# An antibody Fv against an anti-sigma factor antagonist

The target is an anti-sigma factor antagonist from Eubacteriales.

Target sequence: MLELQTIVKGTDRMIELIGELDIATVDKFKTSVEEARQGATALILNMEKLSFVDSTGVGGLLNVIKSLKNDNIDVKIRNLSAEVYEVFDLLGLPMLLGREVFEQRE

Starting Fv, numbered sequentially along each chain: VH: QVQLQESGPGLVKPSQTLSLSCTVSGGSISGNIVVWSWIRQYPGKGLEWIGYITQFGVTKYNPSLKSRITISQHTSENQFSLKLNSVTVADTAVYYCARLIIIDRRLRYSYIWGQGTMVTVSS VL: QSVLTQPPSASGSPGQSVTISCTGTSSDIGSSTKVSWYQHHPGKAPKLIISENSYRQSGVPDRFSGSKSGNTASLTVSGLQAEDEAEYYCSSNPLSPNYVFGGGTKLTVL

Computed backbone of the complex, before any changes:
């Protein structure tokens, strides 16, 4: 189950991901990003309530972020849990996407 | 049932490049996070990790071997390879490939090794 | 060669218990690092039996148990049986860039 909520502020977008990003939910995620990116110059993926990812979900995330970057939309991932970040780090996402995509929490 | 099979030459001359491949057959692992690893065992000695490649092509190598290693994933989703440059007699070992998958949210893993292939480095 | 220290041999009679130690530095197997154990019968592939200090793998008898305290991990084999005779290796976490093994312990069942 994945719930997505989009907040629009001018040309900025924030998508809150709630639940799980996996083979069952990745298409819903892609659709939400496609809608949110219209007119956007920046997009934040808030993962504070993201509890799980599988390899299909990670693949979809990679494709989405690469697509956003190709359109010159500034993309950031915010509020990753330690557990989800461990999966991202294992798979080398900071290396693949660039460390600047990952905002650190204070 | 998942099976891993190492293949490559049993004998390699010093200064040449050792090339091995690992073919994975059986078992479907939809959605799991997978890491493909190479490990070796010296004659009468312990084990040494060589490196791994993730399903997204990211590699991590043992620092002691990093300058000589290339691990690659091929167009077939069920094969990955090891190249070790400039081999010496000290690289004589049994070479294993292995598959690690993350099986649950607690990051538990399954880790299955191949039977190994002996590689001798000799003139 | 080995970074983690194991006794080179251990032995016990059928039905007894044997404990094999695995000691490293805090950077190798300190409080945040989890230890794995492998059973290796000659001529076969090594088999993961314990991961994450104490998590027994599927199909591994419950007479195998693991623990860790400080920089020392322990594998205990209770109720020894003849098929338990093998080489036993410890390792740090296989997903860590500091993935290292112990030198191995030859377990003999008398």

All structures and binding effects described here are computed, not measured.

## Step 1: heavy F56G

Heavy F56G removes a CDR-H2 ring that lies against target V58, G59, L62 and L91. The mutation is predicted to diminish binding sharply. The variant cannot be placed on the target with confidence, which suggests that filling this hydrophobic patch helps anchor the Fv. The starting design remains the parent sequence.

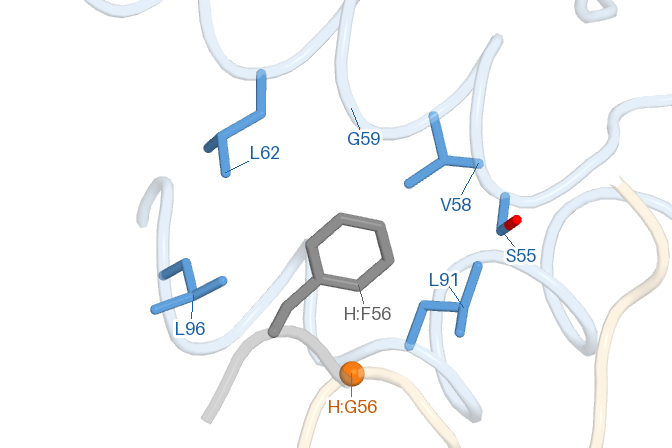
Heavy F56G beside target V58, G59, L62 and L91, with the old side chain in gray, the new residue in orange and the target in blue. Here and below, any dashes link polar atoms that lie close in one sampled model; the text counts only contacts that most of the models share.

## Step 2: heavy N32R

Heavy N32R changes a CDR-H1 residue whose backbone hydrogen-bonds to target S55. The variant is expected to be a stronger binder and becomes the parent sequence. Arginine keeps that bond and adds nothing visible, so the contacts leave the gain unexplained.

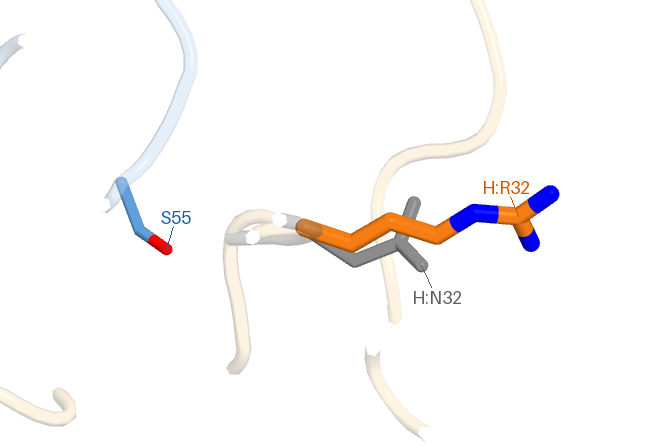
Heavy N32R next to target S55.

## Step 3: heavy L107F

In CDR-H3, heavy L107F replaces a leucine resting on target E86 and V87. This is predicted to boost binding greatly, and it is carried forward. The phenylalanine keeps target V87 and trades E86 for F52, E83 and V84, while heavy I33 picks up target V53. The ring probably fills the space between the target's F52 loop and the neighboring helix more fully.

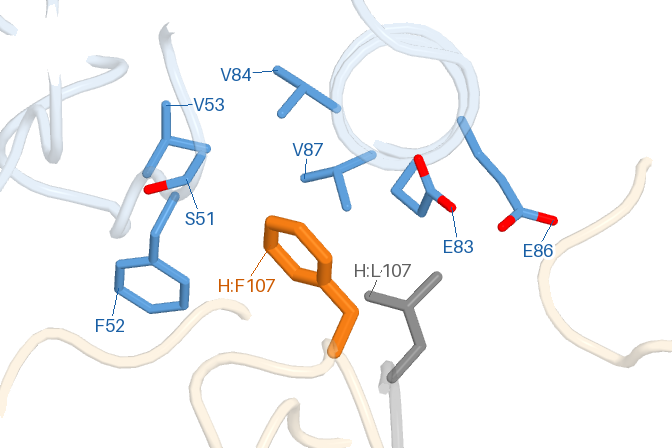
Heavy L107F among target F52, E83, V84, E86 and V87.

## Step 4: heavy R32A/Y52F/V58I

The next variant is heavy R32A/Y52F/V58I. In the parent sequence, heavy R32 only grazes target S55, heavy Y52 leans on target L90 and hydrogen-bonds to its backbone, and heavy V58 meets target G92, M95 and L96. The combination is predicted to be strongly deleterious and is dropped.

Heavy A32 makes a backbone hydrogen bond to target S55, heavy F52 touches target L90 without bonding to it, and heavy I58 exchanges target M95 for L91. Heavy I33 also loses target V53. The missing hydroxyl and the bulkier isoleucine may both matter, but this step cannot separate the mutations.

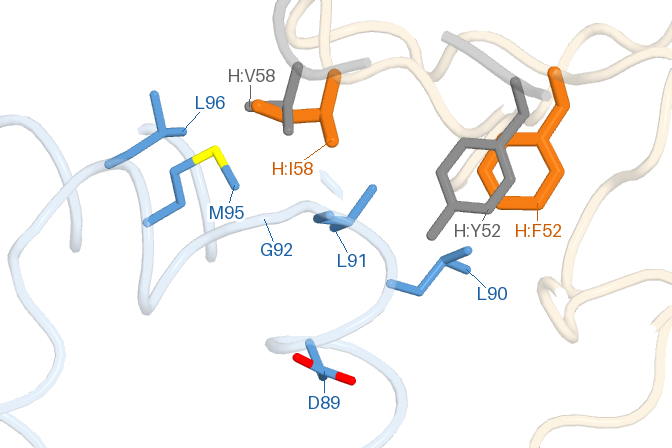
Heavy Y52F/V58I with target L90, L91, G92, M95 and L96.

## Step 5: heavy I33R

Heavy I33R puts a long, charged side chain where isoleucine nestles among target V53, D54, S55 and L91. A much weaker binder is expected, so isoleucine stays. The Fv sits differently on the target, and the arginine touches only target L91. This snug site probably cannot accommodate its length or solvate its charge.

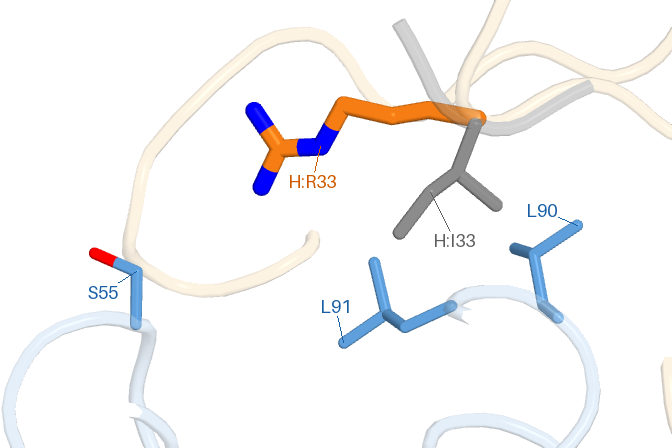
Heavy I33R near target S55, L90 and L91, with the parent superimposed on the variant's pose.

## Step 6: heavy Y52F

Heavy Y52F, now alone, removes the hydroxyl from a tyrosine that touches target L90 and bonds to its backbone. The change is predicted to diminish binding and is not kept. The ring still meets target L90, but the hydrogen bond is gone, as is a salt bridge from heavy K60 to target D89. The hydroxyl seems to help hold this side of CDR-H2 against the helix.

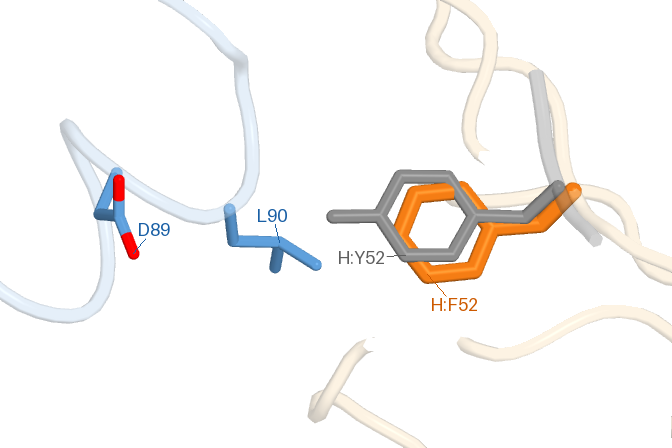
Heavy Y52F beside target D89 and L90.

## Step 7: heavy F107Y

Heavy F107Y adds a hydroxyl to the ring seated among target F52, E83, V84 and V87. It is predicted to be deleterious, and the parent sequence stands. Tyrosine gains a hydrogen bond to the backbone of target V53 but loses touch with V84. The new bond may not repay the cost of desolvating the hydroxyl and shifting the ring.

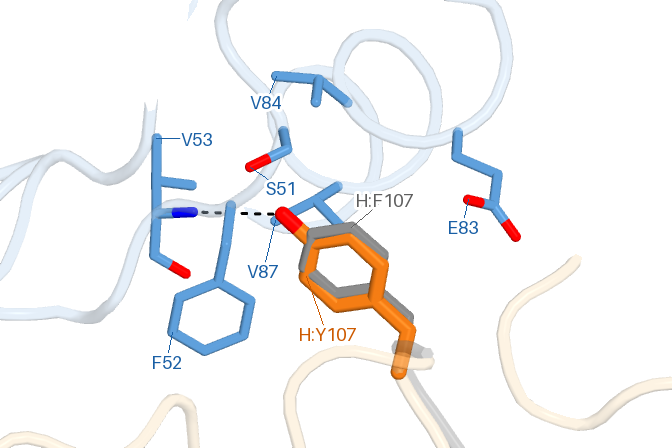
Heavy F107Y with target F52, V53, E83, V84 and V87.

## Step 8: heavy F107V

Heavy F107V swaps the same ring, which spans from target F52 to V87, for a short, branched side chain. This variant is expected to be a far weaker binder and is set aside. Valine retains target E83 and V87 but not F52 or V84, and heavy I33 trades target V53 for V87. Most likely valine is too short to bridge loop and helix.

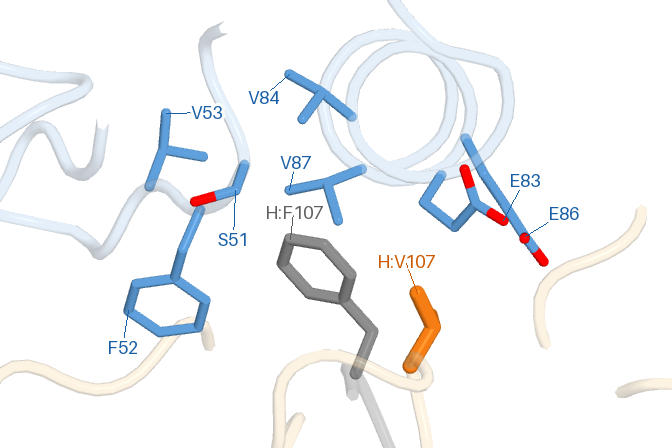
Heavy F107V with target F52, E83, V84 and V87.

## Step 9: heavy F56V

Heavy F56V shrinks the CDR-H2 side chain that now covers target S55, V58, G59, L62 and L91. The mutation is predicted to diminish binding severely, so phenylalanine remains.

Valine reaches only target L91. Heavy G31 loses its backbone-to-backbone bond with target S55, and heavy I33 leaves target V53 and D54 for V87. Heavy T54 newly touches target L90 and bonds to its backbone. Leaving the patch unfilled appears to loosen the hold of CDR-H1 as well.

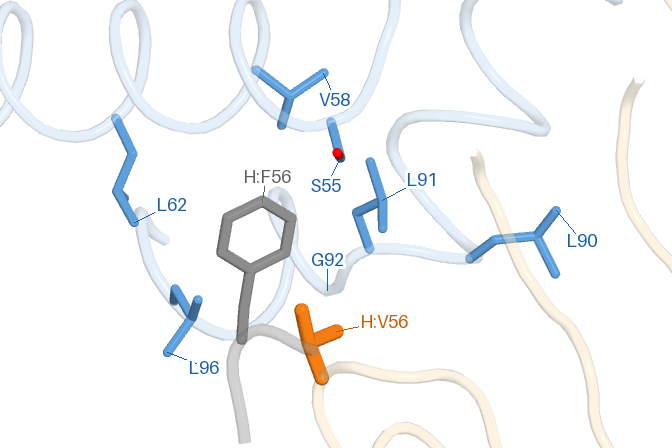
Heavy F56V with target S55, V58, L62, L90 and L91.

## Step 10: heavy F56L

With heavy F56L, leucine replaces the ring lying between target L91 and the helix that carries S55, V58, G59 and L62. The result is expected to be a weaker binder and is not retained. Leucine contacts target L91 and L96 but gives up that helix. Its extra hydrophobic bulk may explain why it costs less than valine.

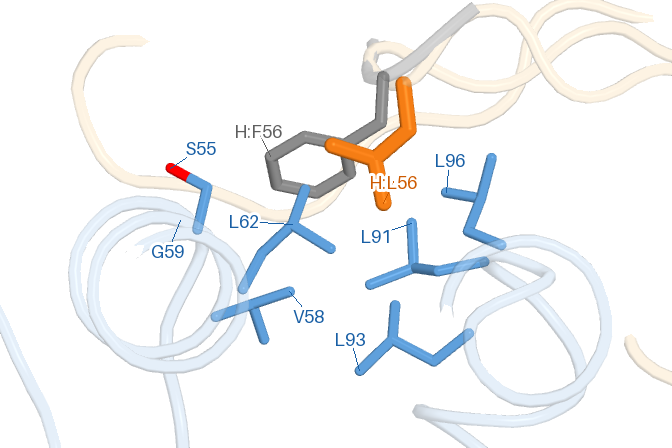
Heavy F56L among target S55, V58, G59, L62, L91 and L96.

## Step 11: heavy V35D/F56N and light L95F

This step combines heavy V35D/F56N with light L95F. Heavy V35 and light L95 both touch target L90, while heavy F56 fills the patch around target V58, L62 and L91. Together the mutations are predicted to be highly deleterious, and none is kept. No reliable model of the complex emerges. Placing aspartate and asparagine against hydrophobic surface is a plausible cause, though the individual effects are unresolved.

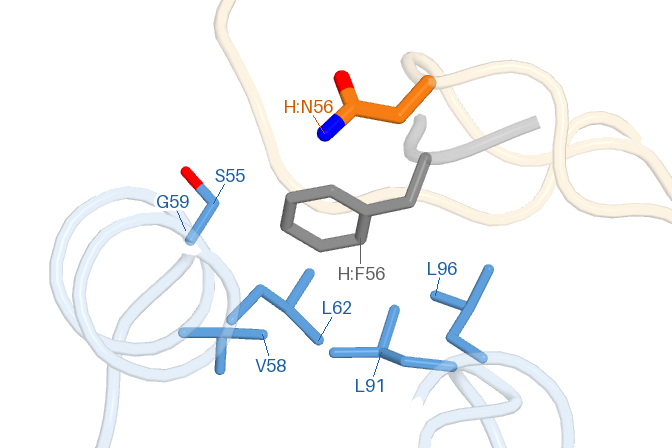
Heavy F56N near target V58, G59, L62 and L91, with the variant superimposed on the parent's pose.

## Step 12: heavy V35T/T54S/S110D

Heavy V35T/T54S/S110D alters each heavy-chain CDR. Beforehand, heavy V35 touches target L90, heavy T54 touches target L91, and heavy S110 has no persistent contact. The set is predicted to be beneficial, and all three mutations enter the parent sequence.

Heavy T35 still meets target L90, heavy S54 keeps target L91 and adds a hydrogen bond to its backbone, and heavy D110 finds no lasting partner on the target. The new bond is a possible explanation, but no mutation can be credited individually.

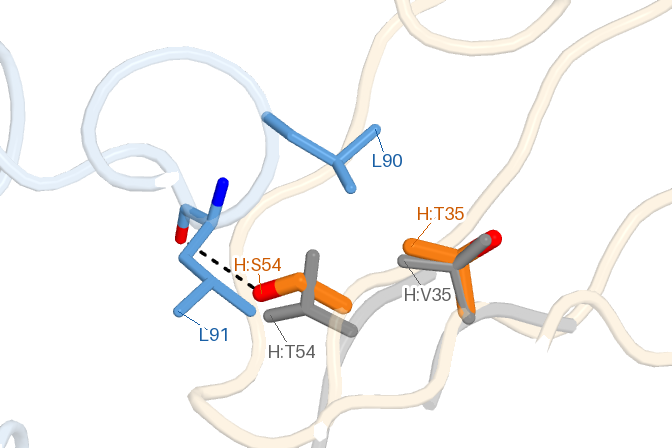
Heavy V35T/T54S beside target L90 and L91.

## Step 13: heavy F56L

Heavy F56L returns in the new parent sequence, where the ring still covers target S55, V58, G59, L62 and L91. Here it is predicted to be neutral, and phenylalanine is retained. Leucine touches target L91 and L96, just as in step 10. Its cost seems to depend on the surrounding sequence, in a way these contacts do not reveal.

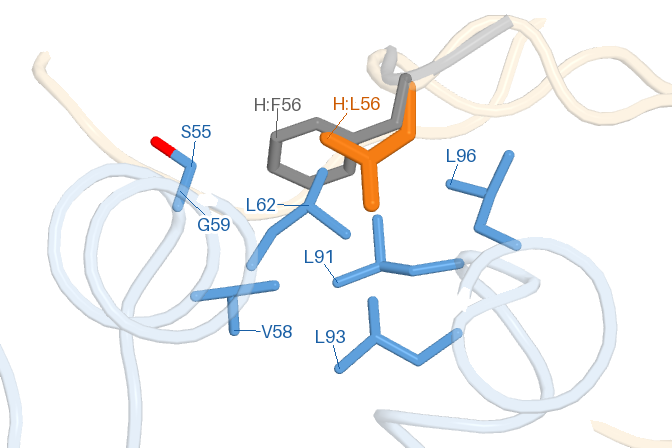
Heavy F56L with target V58, G59, L62, L91 and L96.

## Step 14: heavy G31R

Heavy G31R adds a side chain to a glycine that hydrogen-bonds through its backbone to target S55. Predicted binding is essentially unchanged, so glycine stays. Arginine preserves the bonding and also reaches target I23 and D54. The main chain probably does the useful work at this position.

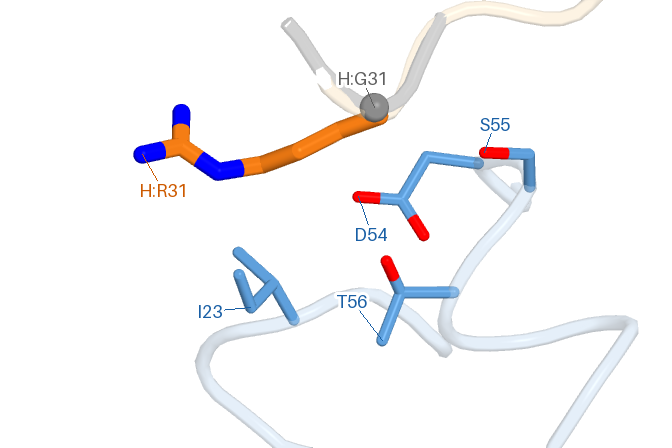
Heavy G31R near target I23, D54, S55 and T56.

## Step 15: heavy R32P

Heavy R32P introduces proline where arginine only brushes target S55. The variant is expected to be a comparable binder and is not adopted. Proline makes the same marginal contact, which suggests that the gain in step 2 does not depend on a positive charge.

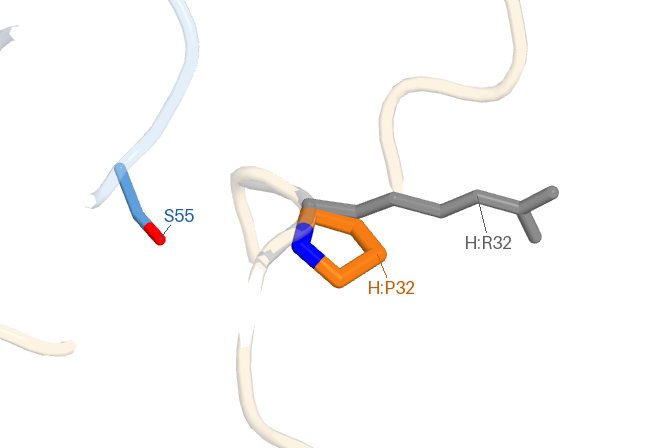
Heavy R32P next to target S55.

## Step 16: light L95W

Light L95W enlarges a CDR-L3 residue lying against target E86 and L90. The mutation is predicted to be neutral, leaving the parent sequence as it is. Tryptophan touches only target L90, and light N93 loses its hydrogen bond to target E86. Either those E86 contacts contribute little or the larger ring offsets their loss.

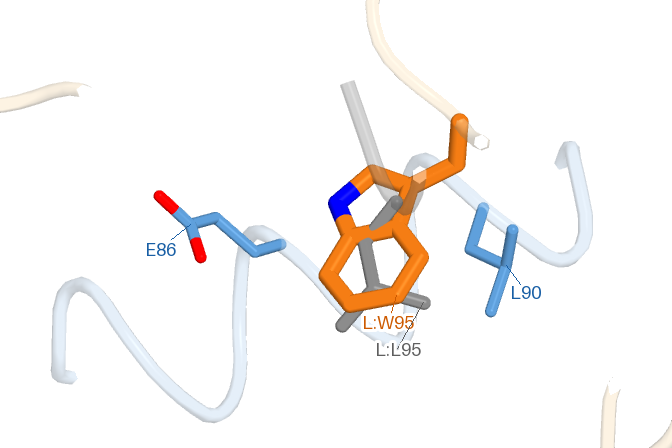
Light L95W beside target E86 and L90.

## Step 17: heavy G31S/F107L and light L95E

Heavy G31S/F107L comes together with light L95E. In the parent sequence, heavy G31 bonds to target S55, heavy F107 sits among target F52, E83, V84 and V87, and light L95 meets target E86 and L90. The net effect is predicted to be neutral, and the mutations are not carried forward.

Heavy S31 keeps the backbone bonds, touches target D54 and hydrogen-bonds to target T56. Heavy L107 now reaches the same residues as phenylalanine, unlike the leucine replaced in step 3. Light E95 retains only target L90, and light N93 loses its bond to target E86. Leucine may fit better in this background, or gains and losses may cancel.

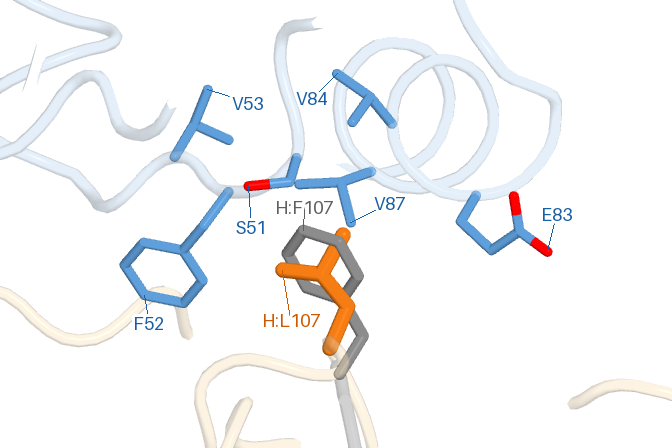
Heavy F107L among target F52, E83, V84 and V87.

## The resulting design

The best design is the parent sequence from step 12, carrying heavy N32R/V35T/T54S/L107F/S110D and an unchanged light chain. It is expected to be a much stronger binder than the starting Fv, and its interface is modelled with confidence.

Final sequence: VH: QVQLQESGPGLVKPSQTLSLSCTVSGGSISGRIVTWSWIRQYPGKGLEWIGYISQFGVTKYNPSLKSRITISQHTSENQFSLKLNSVTVADTAVYYCARLIIIDRRFRYDYIWGQGTMVTVSS VL: QSVLTQPPSASGSPGQSVTISCTGTSSDIGSSTKVSWYQHHPGKAPKLIISENSYRQSGVPDRFSGSKSGNTASLTVSGLQAEDEAEYYCSSNPLSPNYVFGGGTKLTVL

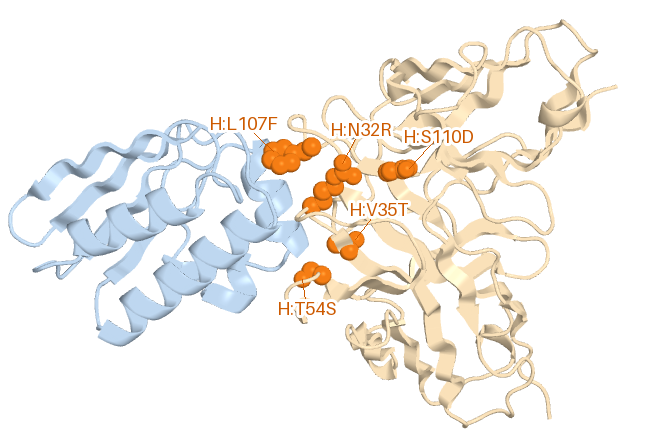
The whole final complex, with the target in pale blue, the Fv in pale orange and the side chains that differ from the start as orange spheres.

## What this target wants from a binder

The predictions favor hydrophobic side chains at three heavy-chain positions. Heavy F56 covers the patch around target V58, G59, L62 and L91, heavy F107 bridges target F52 and the helix bearing V84 and V87, and heavy I33 fits between target L91 and the stretch from V53 to S55. Phenylalanine is the most dependable choice at heavy 56 and 107, where leucine keeps pace only in some backgrounds.

Around that core, the favored design has polar groups that meet the target's backbone. The heavy Y52 hydroxyl, bonded to target L90, has the most direct support. Heavy S54 and the backbone of heavy G31 make similar bonds, while heavy K60 and R105 form salt bridges with target D89 and E20, though none of these interactions is tested in isolation. Heavy 31, heavy 32 and light 95 appear tolerant of quite different side chains.

The predictions argue against small residues at heavy 56 or 107, arginine at heavy 33, removing the hydroxyl at heavy 52 and adding one at heavy 107. Aspartate at heavy 35 and asparagine at heavy 56 are also suspect, although they appear only in combination. An extra hydrogen bond or contact does not by itself improve predicted binding, so the hydrophobic fit comes first.